The target is a GTP-binding protein TrmE N-terminal domain-containing protein from Bacteroidota.

Target sequence: MDRSTIAAVSTPPGVGALAVLRLSGDDAFAIADKIFKSPSHKKLSLQKPNTLHFGTINDGEKIIDEVIVSLFKAPHSYTGENSIEISCHGSVYIQQKILELLITSGARLAKTGRVYAKGRS

Starting nanobody, numbered sequentially rather than by an antibody scheme: EVQLVESGGGLVQPGGSLRLSCTTSTSTIRELYMGWYRQAPGKQRELVASIWRGGSIGYADSMKGRFTISRDNARNTVFLEMNNLTTEDTAVYYCNALVRDDDGDDDGYWGQGTQVTVSS

Backbone model:
């Protein structure tokens, strides 16, 4: 089974703009669970599709940003795969840091900054 | 139990304007987050605009300054004013609100959506 998981920044950063990072692939939820925390310690992998969850993105014990995570499960996702959108108001630095944490947790950077469409190839 | 009702959708010509409303069943428009999303046929639901409890507002870049989100706390209503609409704005528009549960988590609730069709 192909288990590649792709991360990308979906919107260009700018003053007052929302930043959205997308993670798509079989391990999307498991990768996000490594860095996402909520007050009840929920696991994103156990949540229903089409739900939104507020929490923090963390580098170990350090909170990087507060985020909203949107869950999309196959086959109803755009890519035909499991996918996650992470929405933040963070600076370019924060966006880059979150992307780095996703990659360190098992994702690969998408070559065009777009959601990987694995189920279409 | 939170219920969200969107309204204000319809058919509009290119270049036209619409104002969408999202009314919540809770008395608190001051939830952590309220957002407008849209879903075109065959596409994933995408964020359009958001307003956070502290008043911070964000827009997806694809809106190009054409959309404005606002809030009326007295009416428990969030608005999306859409200007200079194009056929690419045709979609079902949904609002979402994050609401604090008893465990301290903030979880999102969706409305049923309102159709916006931009066509000559």
């Amino acid at each position: 089974m192909d288990r590649s998981t792709i991360a990308a920044v979906s919107t260009p950063p700018g003053v007052g703009a929302l930043a959205v990072l997308r993670l798509s692939g079989d391990d999307a939820f498991a990768i996000a669970d490594k860095i996402f925390k909520s007050p009840s310690h929920k696991k994103l992998s156990l949540q229903k599709p089409n739900t939104l969850h507020f929490g923090t993105i963390n580098d170990g014990e350090k909170i990087i940003d507060e985020v909203i995570v949107s869950l999309f499960k196959a086959p109803h996702s755009y890519t035909g795969e499991n996918s996650i959108e992470i929405s933040c108001h963070g600076s370019v630095y924060i966006q880059q840091k979150i992307l780095e944490l996703l990659i360190t947790s098992g994702a690969r950077l998408a070559k065009t900054g777009r959601v990987y469409a694995k189920g279409r190839s | 139990e939170v219920q969200l009702v969107e309204s204000g959708g319809g058919l509009v010509q290119p270049g036209g304007s619409l104002r969408l409303s999202c009314t919540t069943s809770t008395s608190t428009i001051r939830e952590l987050y309220m957002g407008w999303y849209r879903q075109a046929p065959g596409k994933q639901r995408e964020l359009v605009a958001s307003i956070w409890r502290g008043g911070s507002i964000g827009y997806a870049d694809s809106m190009k300054g054409r959309f404005t989100i606002s809030r009326d706390n007295a009416r428990n209503t969030v608005f999306l004013e859409m200007n200079n609409l194009t056929t690419e704005d045709t979609a079902v528009y949904y609002c979402n609100a994050l609401v604090r549960d008893d465990d301290g988590d903030d979880d999102g609730y969706w409305g049923q959506g309102t159709q916006v069709t931009v066509s000559s």

Every statement about binding here is inferred from predicted structures, and nothing is measured.

The first variant carries Gly108Asn in the binder's CDR3, and computed binding stays about level. Gly108 makes a backbone-to-backbone hydrogen bond with target Leu52; the asparagine also bonds to that backbone and rests against target Thr51 and Leu52. The pose shifts, adding packing elsewhere but breaking the salt bridge from binder Asp105 to target Lys42. Gains and losses may cancel, and the starting design remains the current lead.

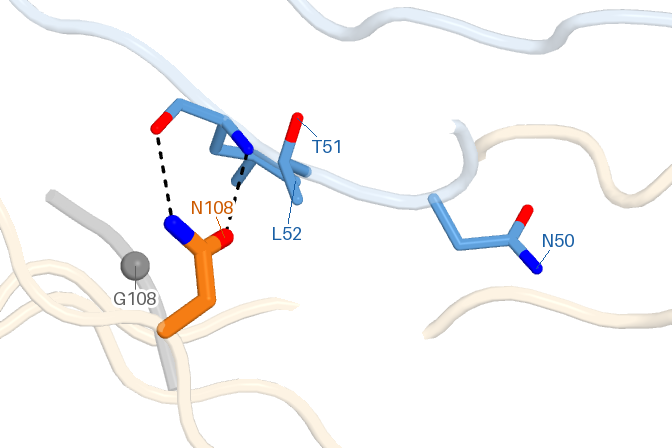
Gly108Asn beside target Asn50, Thr51 and Leu52, with the old side chain gray, the new one orange and target residues blue. Here and below, any dashes link polar atoms that lie close in one sampled model; the description keeps to bonds found in a majority of the models.

With Asp105Lys in CDR3, computed binding goes down sharply. The aspartate hydrogen-bonds to the side chain and backbone of target Ser40 and pairs with target Lys42, whereas the variant cannot be placed reliably. A longer, positive side chain probably loses those bonds and repels the target's lysine.

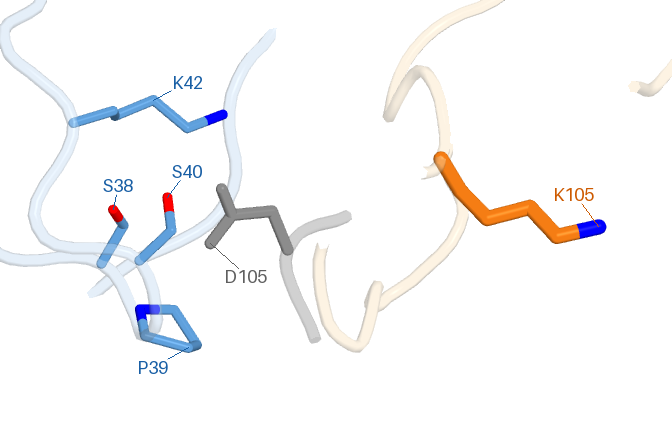
Asp105Lys overlaid on the lead's pose, near target Ser38, Ser40 and Lys42.

Tyr109Ser, at the end of CDR3, sends computed binding up. Neither residue holds a lasting contact with the target, so local contacts do not explain the gain. Binder Trp52 picks up packing against target Val67 and Ser87, which suggests an indirect effect. This variant becomes the current lead.

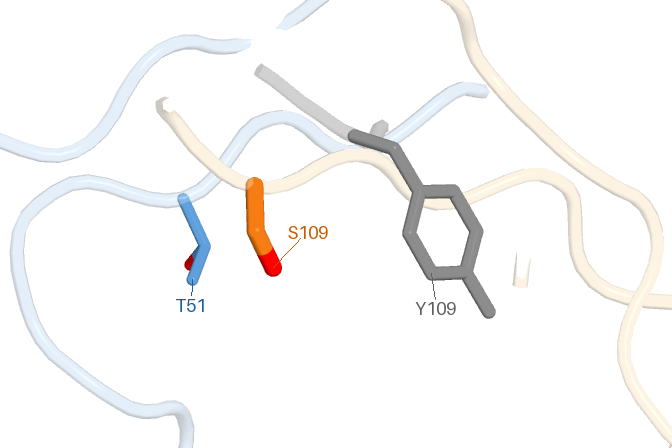
Tyr109Ser with target Thr51.

The next variant combines Arg53Pro in CDR2 with Asn96Gly, Leu98Phe and Asp106Asn in CDR3. Computed binding goes far down, and no dependable pose emerges. In the current lead, Asn96 and Leu98 lie against target Leu52, Leu98 also reaches target Phe54 and Ile68, and Asp106 pairs with the backbone of Phe54, a residue that binder Arg53 only grazes. Crowding or altered backbone flexibility could be responsible, but no substitution is isolated.

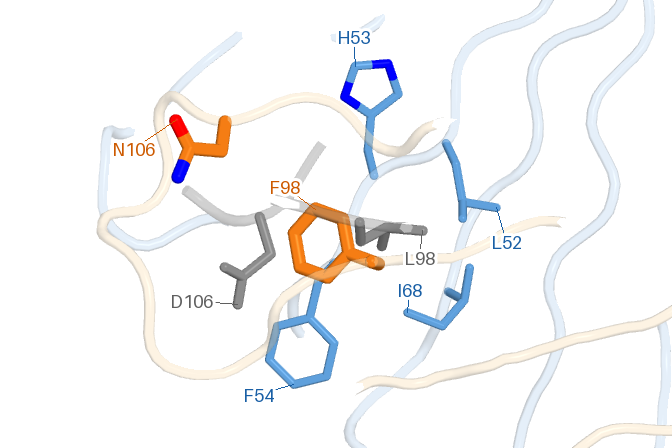
Leu98Phe and Asp106Asn with target Leu52, His53, Phe54 and Ile68.

Tyr33Leu in CDR1 comes with Asp105Thr, Gly108Tyr and Ser109Pro in CDR3, and computed binding goes down steeply. The current lead has Tyr33 against target Ile68, Asp105 bonded to target Ser40 and Lys42, and Gly108 paired with target Leu52. The variant has no credible placement. Losing the charge could hurt, as could a ring and a proline at the backbone pairing, but the effects cannot be separated.

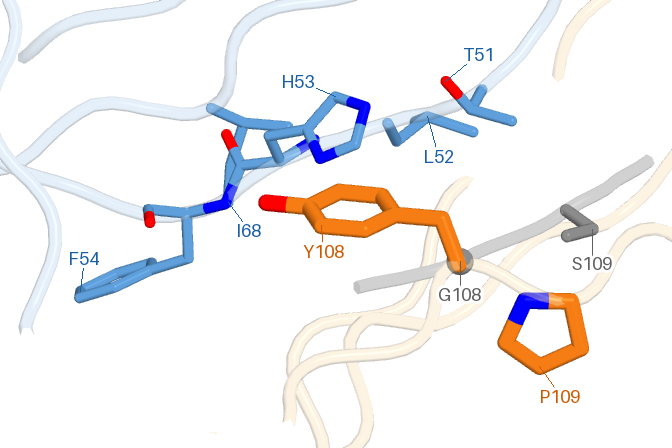
Gly108Tyr and Ser109Pro overlaid on the lead's pose, near target Thr51, Leu52 and His53.

Leu98Tyr alone, in CDR3, takes computed binding down by a wide margin. Leucine fits among target Leu52, Phe54 and Ile68, while tyrosine leaves the pose uncertain. This hydrophobic patch probably accommodates a large, polar-tipped ring poorly.

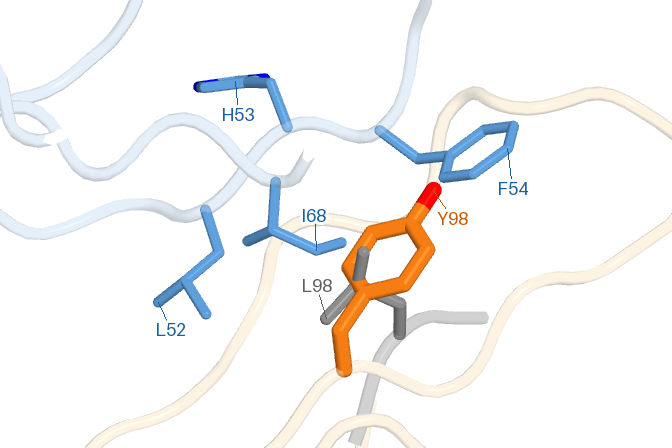
Leu98Tyr with target Leu52, Phe54 and Ile68.

Ser50Ile and Tyr59His in CDR2 join Asp103Ser and Asp105Asn in CDR3. Computed binding goes down heavily. In the current lead, the CDR2 pair only brushes target Leu18, while both aspartates lie against target Ser40. The variant finds no convincing pose, possibly because it removes negative charge near target Lys42, though the CDR2 substitutions may contribute.

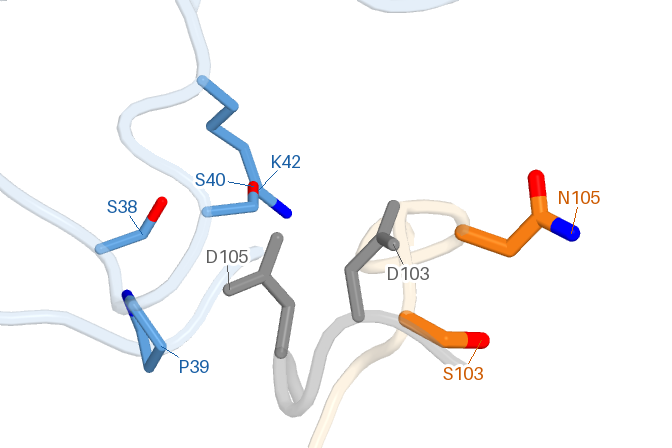
Asp105Asn and Asp103Ser overlaid on the lead's pose, near target Ser40 and Lys42.

Under Ser56Gly in CDR2, computed binding goes down. Neither residue engages the target consistently, but binder Trp52 loses its packing against target Ser87. Glycine may loosen the loop that positions the tryptophan.

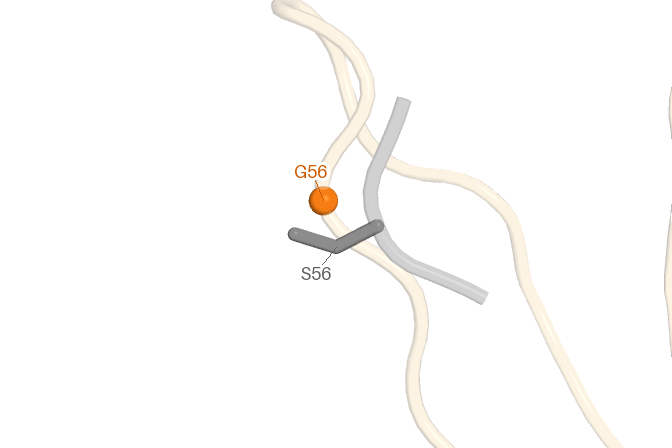
Ser56Gly, with no target residue close enough to draw.

Asp106Ser in CDR3 brings computed binding down. Serine keeps the backbone hydrogen bond with target Phe54 but gives up the aspartate's packing there. Binder Leu98 also loses Phe54, and binder Asp105 trades its salt bridge with target Lys42 for a hydrogen bond to target Ser38. The aspartate at 106 seems to help seat the surrounding loop.

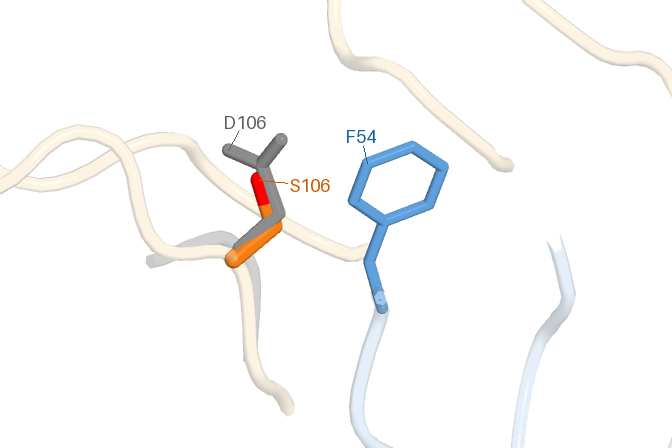
Asp106Ser beside target Phe54.

With Leu98Arg in CDR3, computed binding goes far down. The leucine's contacts with target Leu52, Phe54 and Ile68 give way to an unresolved pose. Burying a long, charged side chain among these nonpolar residues is probably costly.

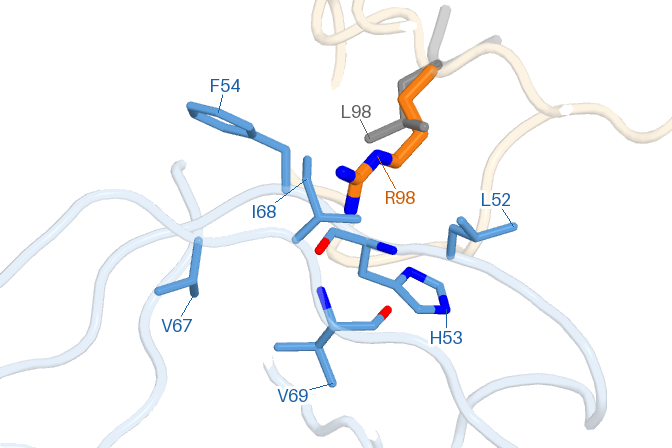
Leu98Arg overlaid on the lead's pose, near target Leu52, Phe54 and Ile68.

The next variant spans all three loops, with Tyr33Arg in CDR1, Trp52Phe and Ile57Thr in CDR2, and Asp107Val in CDR3. Computed binding goes up, and all four join Ser109 in the current lead. The pose shifts: Arg33 lies against target Phe54, whereas tyrosine met target Ile68, and binder Phe52 keeps only target Leu18 from the tryptophan's broad footprint. Thr57 forms backbone hydrogen bonds with target Gly14 and Gly16, where isoleucine scarcely reached Gly16.

Val107 packs against target His53, replacing the aspartate's hydrogen bond to that residue and its salt bridge with target Lys42. Binder Tyr59 now pairs backbones with target Leu18, the backbone of binder Arg45 bonds to target Arg22, and binder Leu98 reaches His53. The new backbone pairing may outweigh the lost contacts, but this variant alone cannot assign credit.

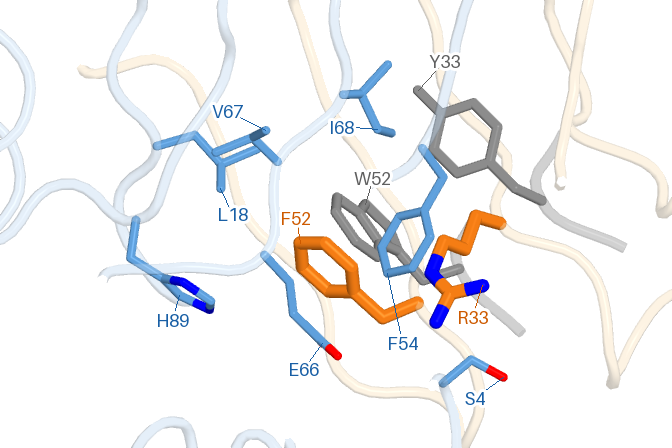
Trp52Phe and Tyr33Arg with target Leu18, Phe54, Glu66, Val67 and Ile68.

Arg100Lys in CDR3 leaves computed binding essentially unchanged. Both residues are positive and neither has a persistent target contact, which fits a neutral exchange. The current lead keeps arginine.

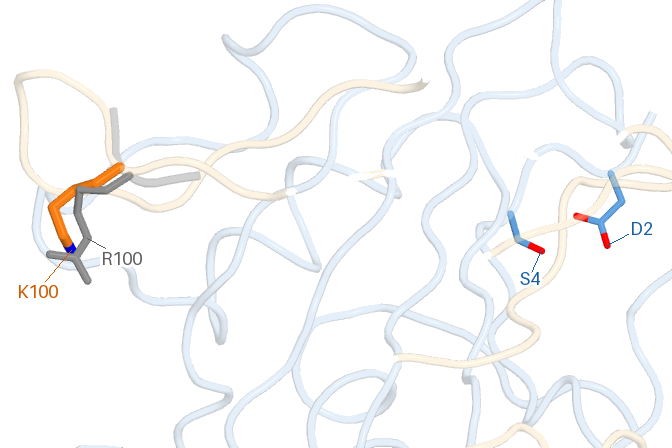
Arg100Lys with target Asp2 and Ser4.

Leu98Arg is tried on the updated lead, and computed binding again goes down sharply. Leucine here touches target Leu52, His53, Phe54 and Ile68, while arginine yields no trustworthy complex. The shifted pose appears no more tolerant of bulk and charge at this spot.

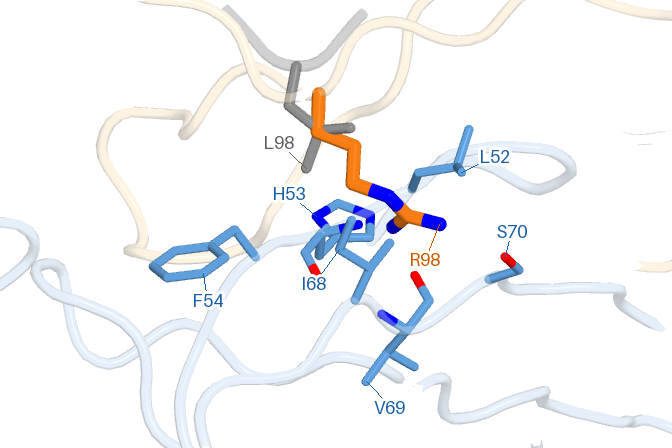
Leu98Arg overlaid on the lead's pose, near target Leu52, His53, Phe54 and Ile68.

Val107Asp restores the starting CDR3 residue, and computed binding goes down steeply. Aspartate recovers the salt bridge with target Lys42 and the hydrogen bond to target His53 in place of valine's packing. Meanwhile, binder Arg45 and Asp105 lose their hydrogen bonds to target Arg22 and Ser38, respectively. This reversal isolates Val107 as important in the current lead. Polar groups must shed water to pair up, so a snug nonpolar contact may be worth more here.

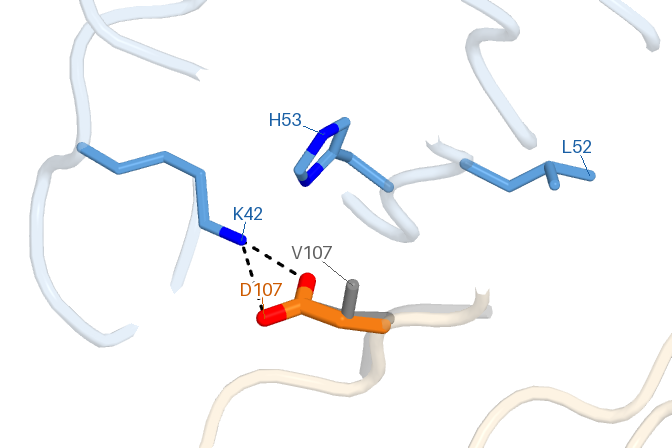
Val107Asp with target Lys42, Leu52 and His53.

At the same position, Val107Tyr drives computed binding far down. Where valine sits against target His53, tyrosine only skims target Lys42, Leu52 and His53. Removing the charge is apparently not enough, and the side chain probably needs to be compact too.

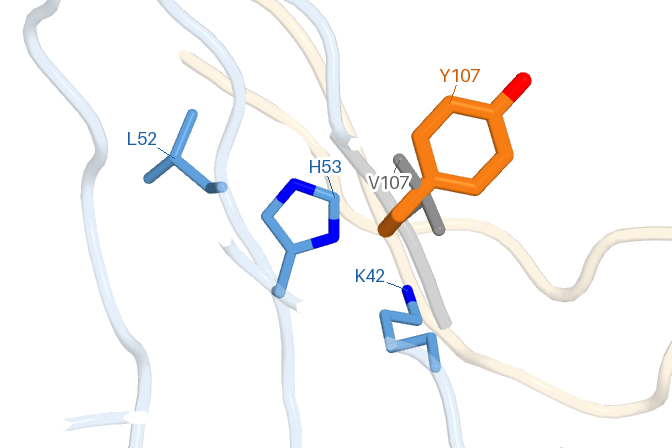
Val107Tyr with target Lys42, Leu52 and His53.

Ser56Thr in CDR2 accompanies Gly104Tyr, Asp105Tyr and Val107Gln in CDR3. Computed binding goes down greatly. In the current lead, Ser56 and Gly104 make only glancing contact with target Gly14 and Pro39, while Asp105 bonds to target Ser38, Ser40 and Lys42, and Val107 meets target His53. The variant has no reliable pose. The substitutions at 105 and 107 are plausible causes, though neither is isolated.

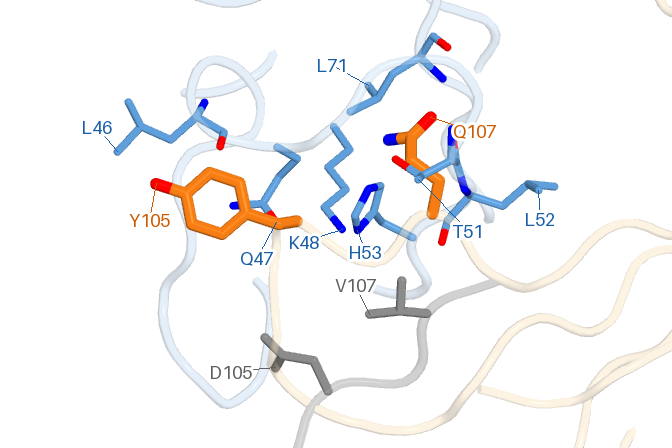
Asp105Tyr and Val107Gln overlaid on the lead's pose, near target Lys48, Thr51, Leu52 and His53.

On its own, Asp105Ile in CDR3 sends computed binding far down. An isoleucine side chain can supply neither the hydrogen bonds to target Ser38 and Ser40 nor the charge that pairs with target Lys42, and the binder's placement becomes uncertain. Together with the lysine result, this suggests that the polar target loop prefers a short, acidic partner.

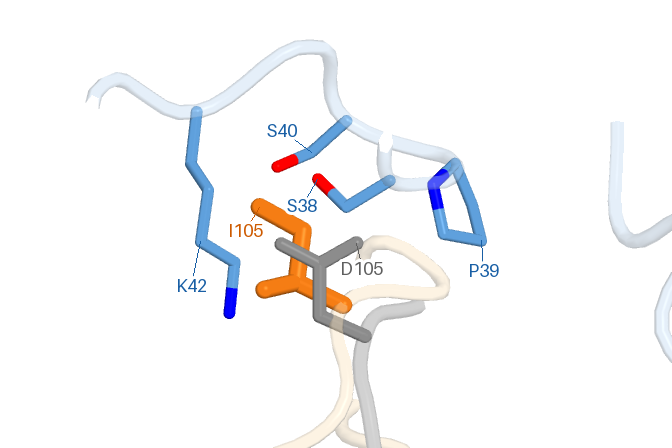
Asp105Ile overlaid on the lead's pose, near target Ser38, Ser40 and Lys42.

With Asn96Asp, at the base of CDR3, computed binding goes up, and the variant becomes the current lead. Both residues lie against target Leu52. Binder Tyr37 gains a hydrogen bond to target Ser70, while binder Arg33, Arg45 and Leu98 lose contacts with target Phe54, Arg22 and His53, respectively. The new bond may help, but this mixed exchange does not clearly explain the gain.

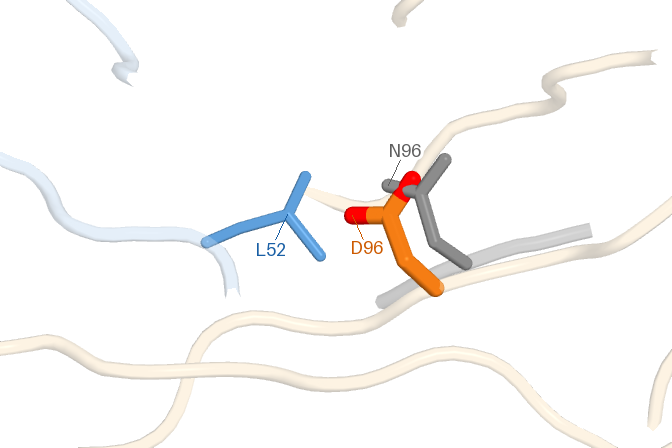
Asn96Asp beside target Leu52.

The best design overall carries Tyr33Arg, Trp52Phe, Ile57Thr, Asn96Asp, Asp107Val and Tyr109Ser. Its computed binding is far above that of the start, and its interface is predicted with moderate confidence.

Final sequence: EVQLVESGGGLVQPGGSLRLSCTTSTSTIRELRMGWYRQAPGKQRELVASIFRGGSTGYADSMKGRFTISRDNARNTVFLEMNNLTTEDTAVYYCDALVRDDDGDDVGSWGQGTQVTVSS

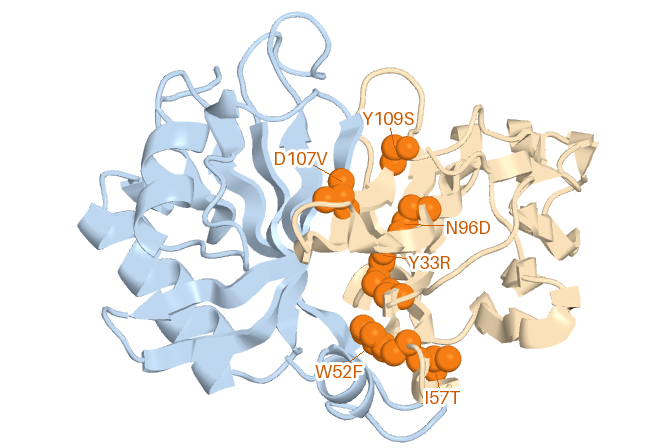
The whole final complex, with the target pale blue, the binder pale orange and side chains that differ from the start as orange spheres.

The predictions favor a binder whose CDR3 runs along the target strand from Leu52 to Phe54, held by backbone hydrogen bonds from binder Asp106 and Gly108. They favor leucine at 98 for the hydrophobic patch of target Leu52, Phe54 and Ile68, aspartate at 105 for the target loop bearing Ser40 and Lys42, and a compact, nonpolar valine at 107 against target His53. Aspartate is also preferred over serine at 106 and over asparagine at 96, and serine over tyrosine at 109.

Beyond CDR3, the modelled interface uses binder Phe52 and the Tyr59 backbone at target Leu18, and binder Arg33 at target Ile68, although the substitutions at 33, 52 and 57 are never separated. Framework residues Tyr37, Gln44, Arg45, Leu47 and Trp110 cover target Leu18, Leu52, Ser70, Phe72 and Tyr78, with alternatives untested. The predictions argue against large or charged replacements for binder Leu98, positive or hydrophobic residues at 105, aspartate or a bulky ring at 107, and glycine at 56.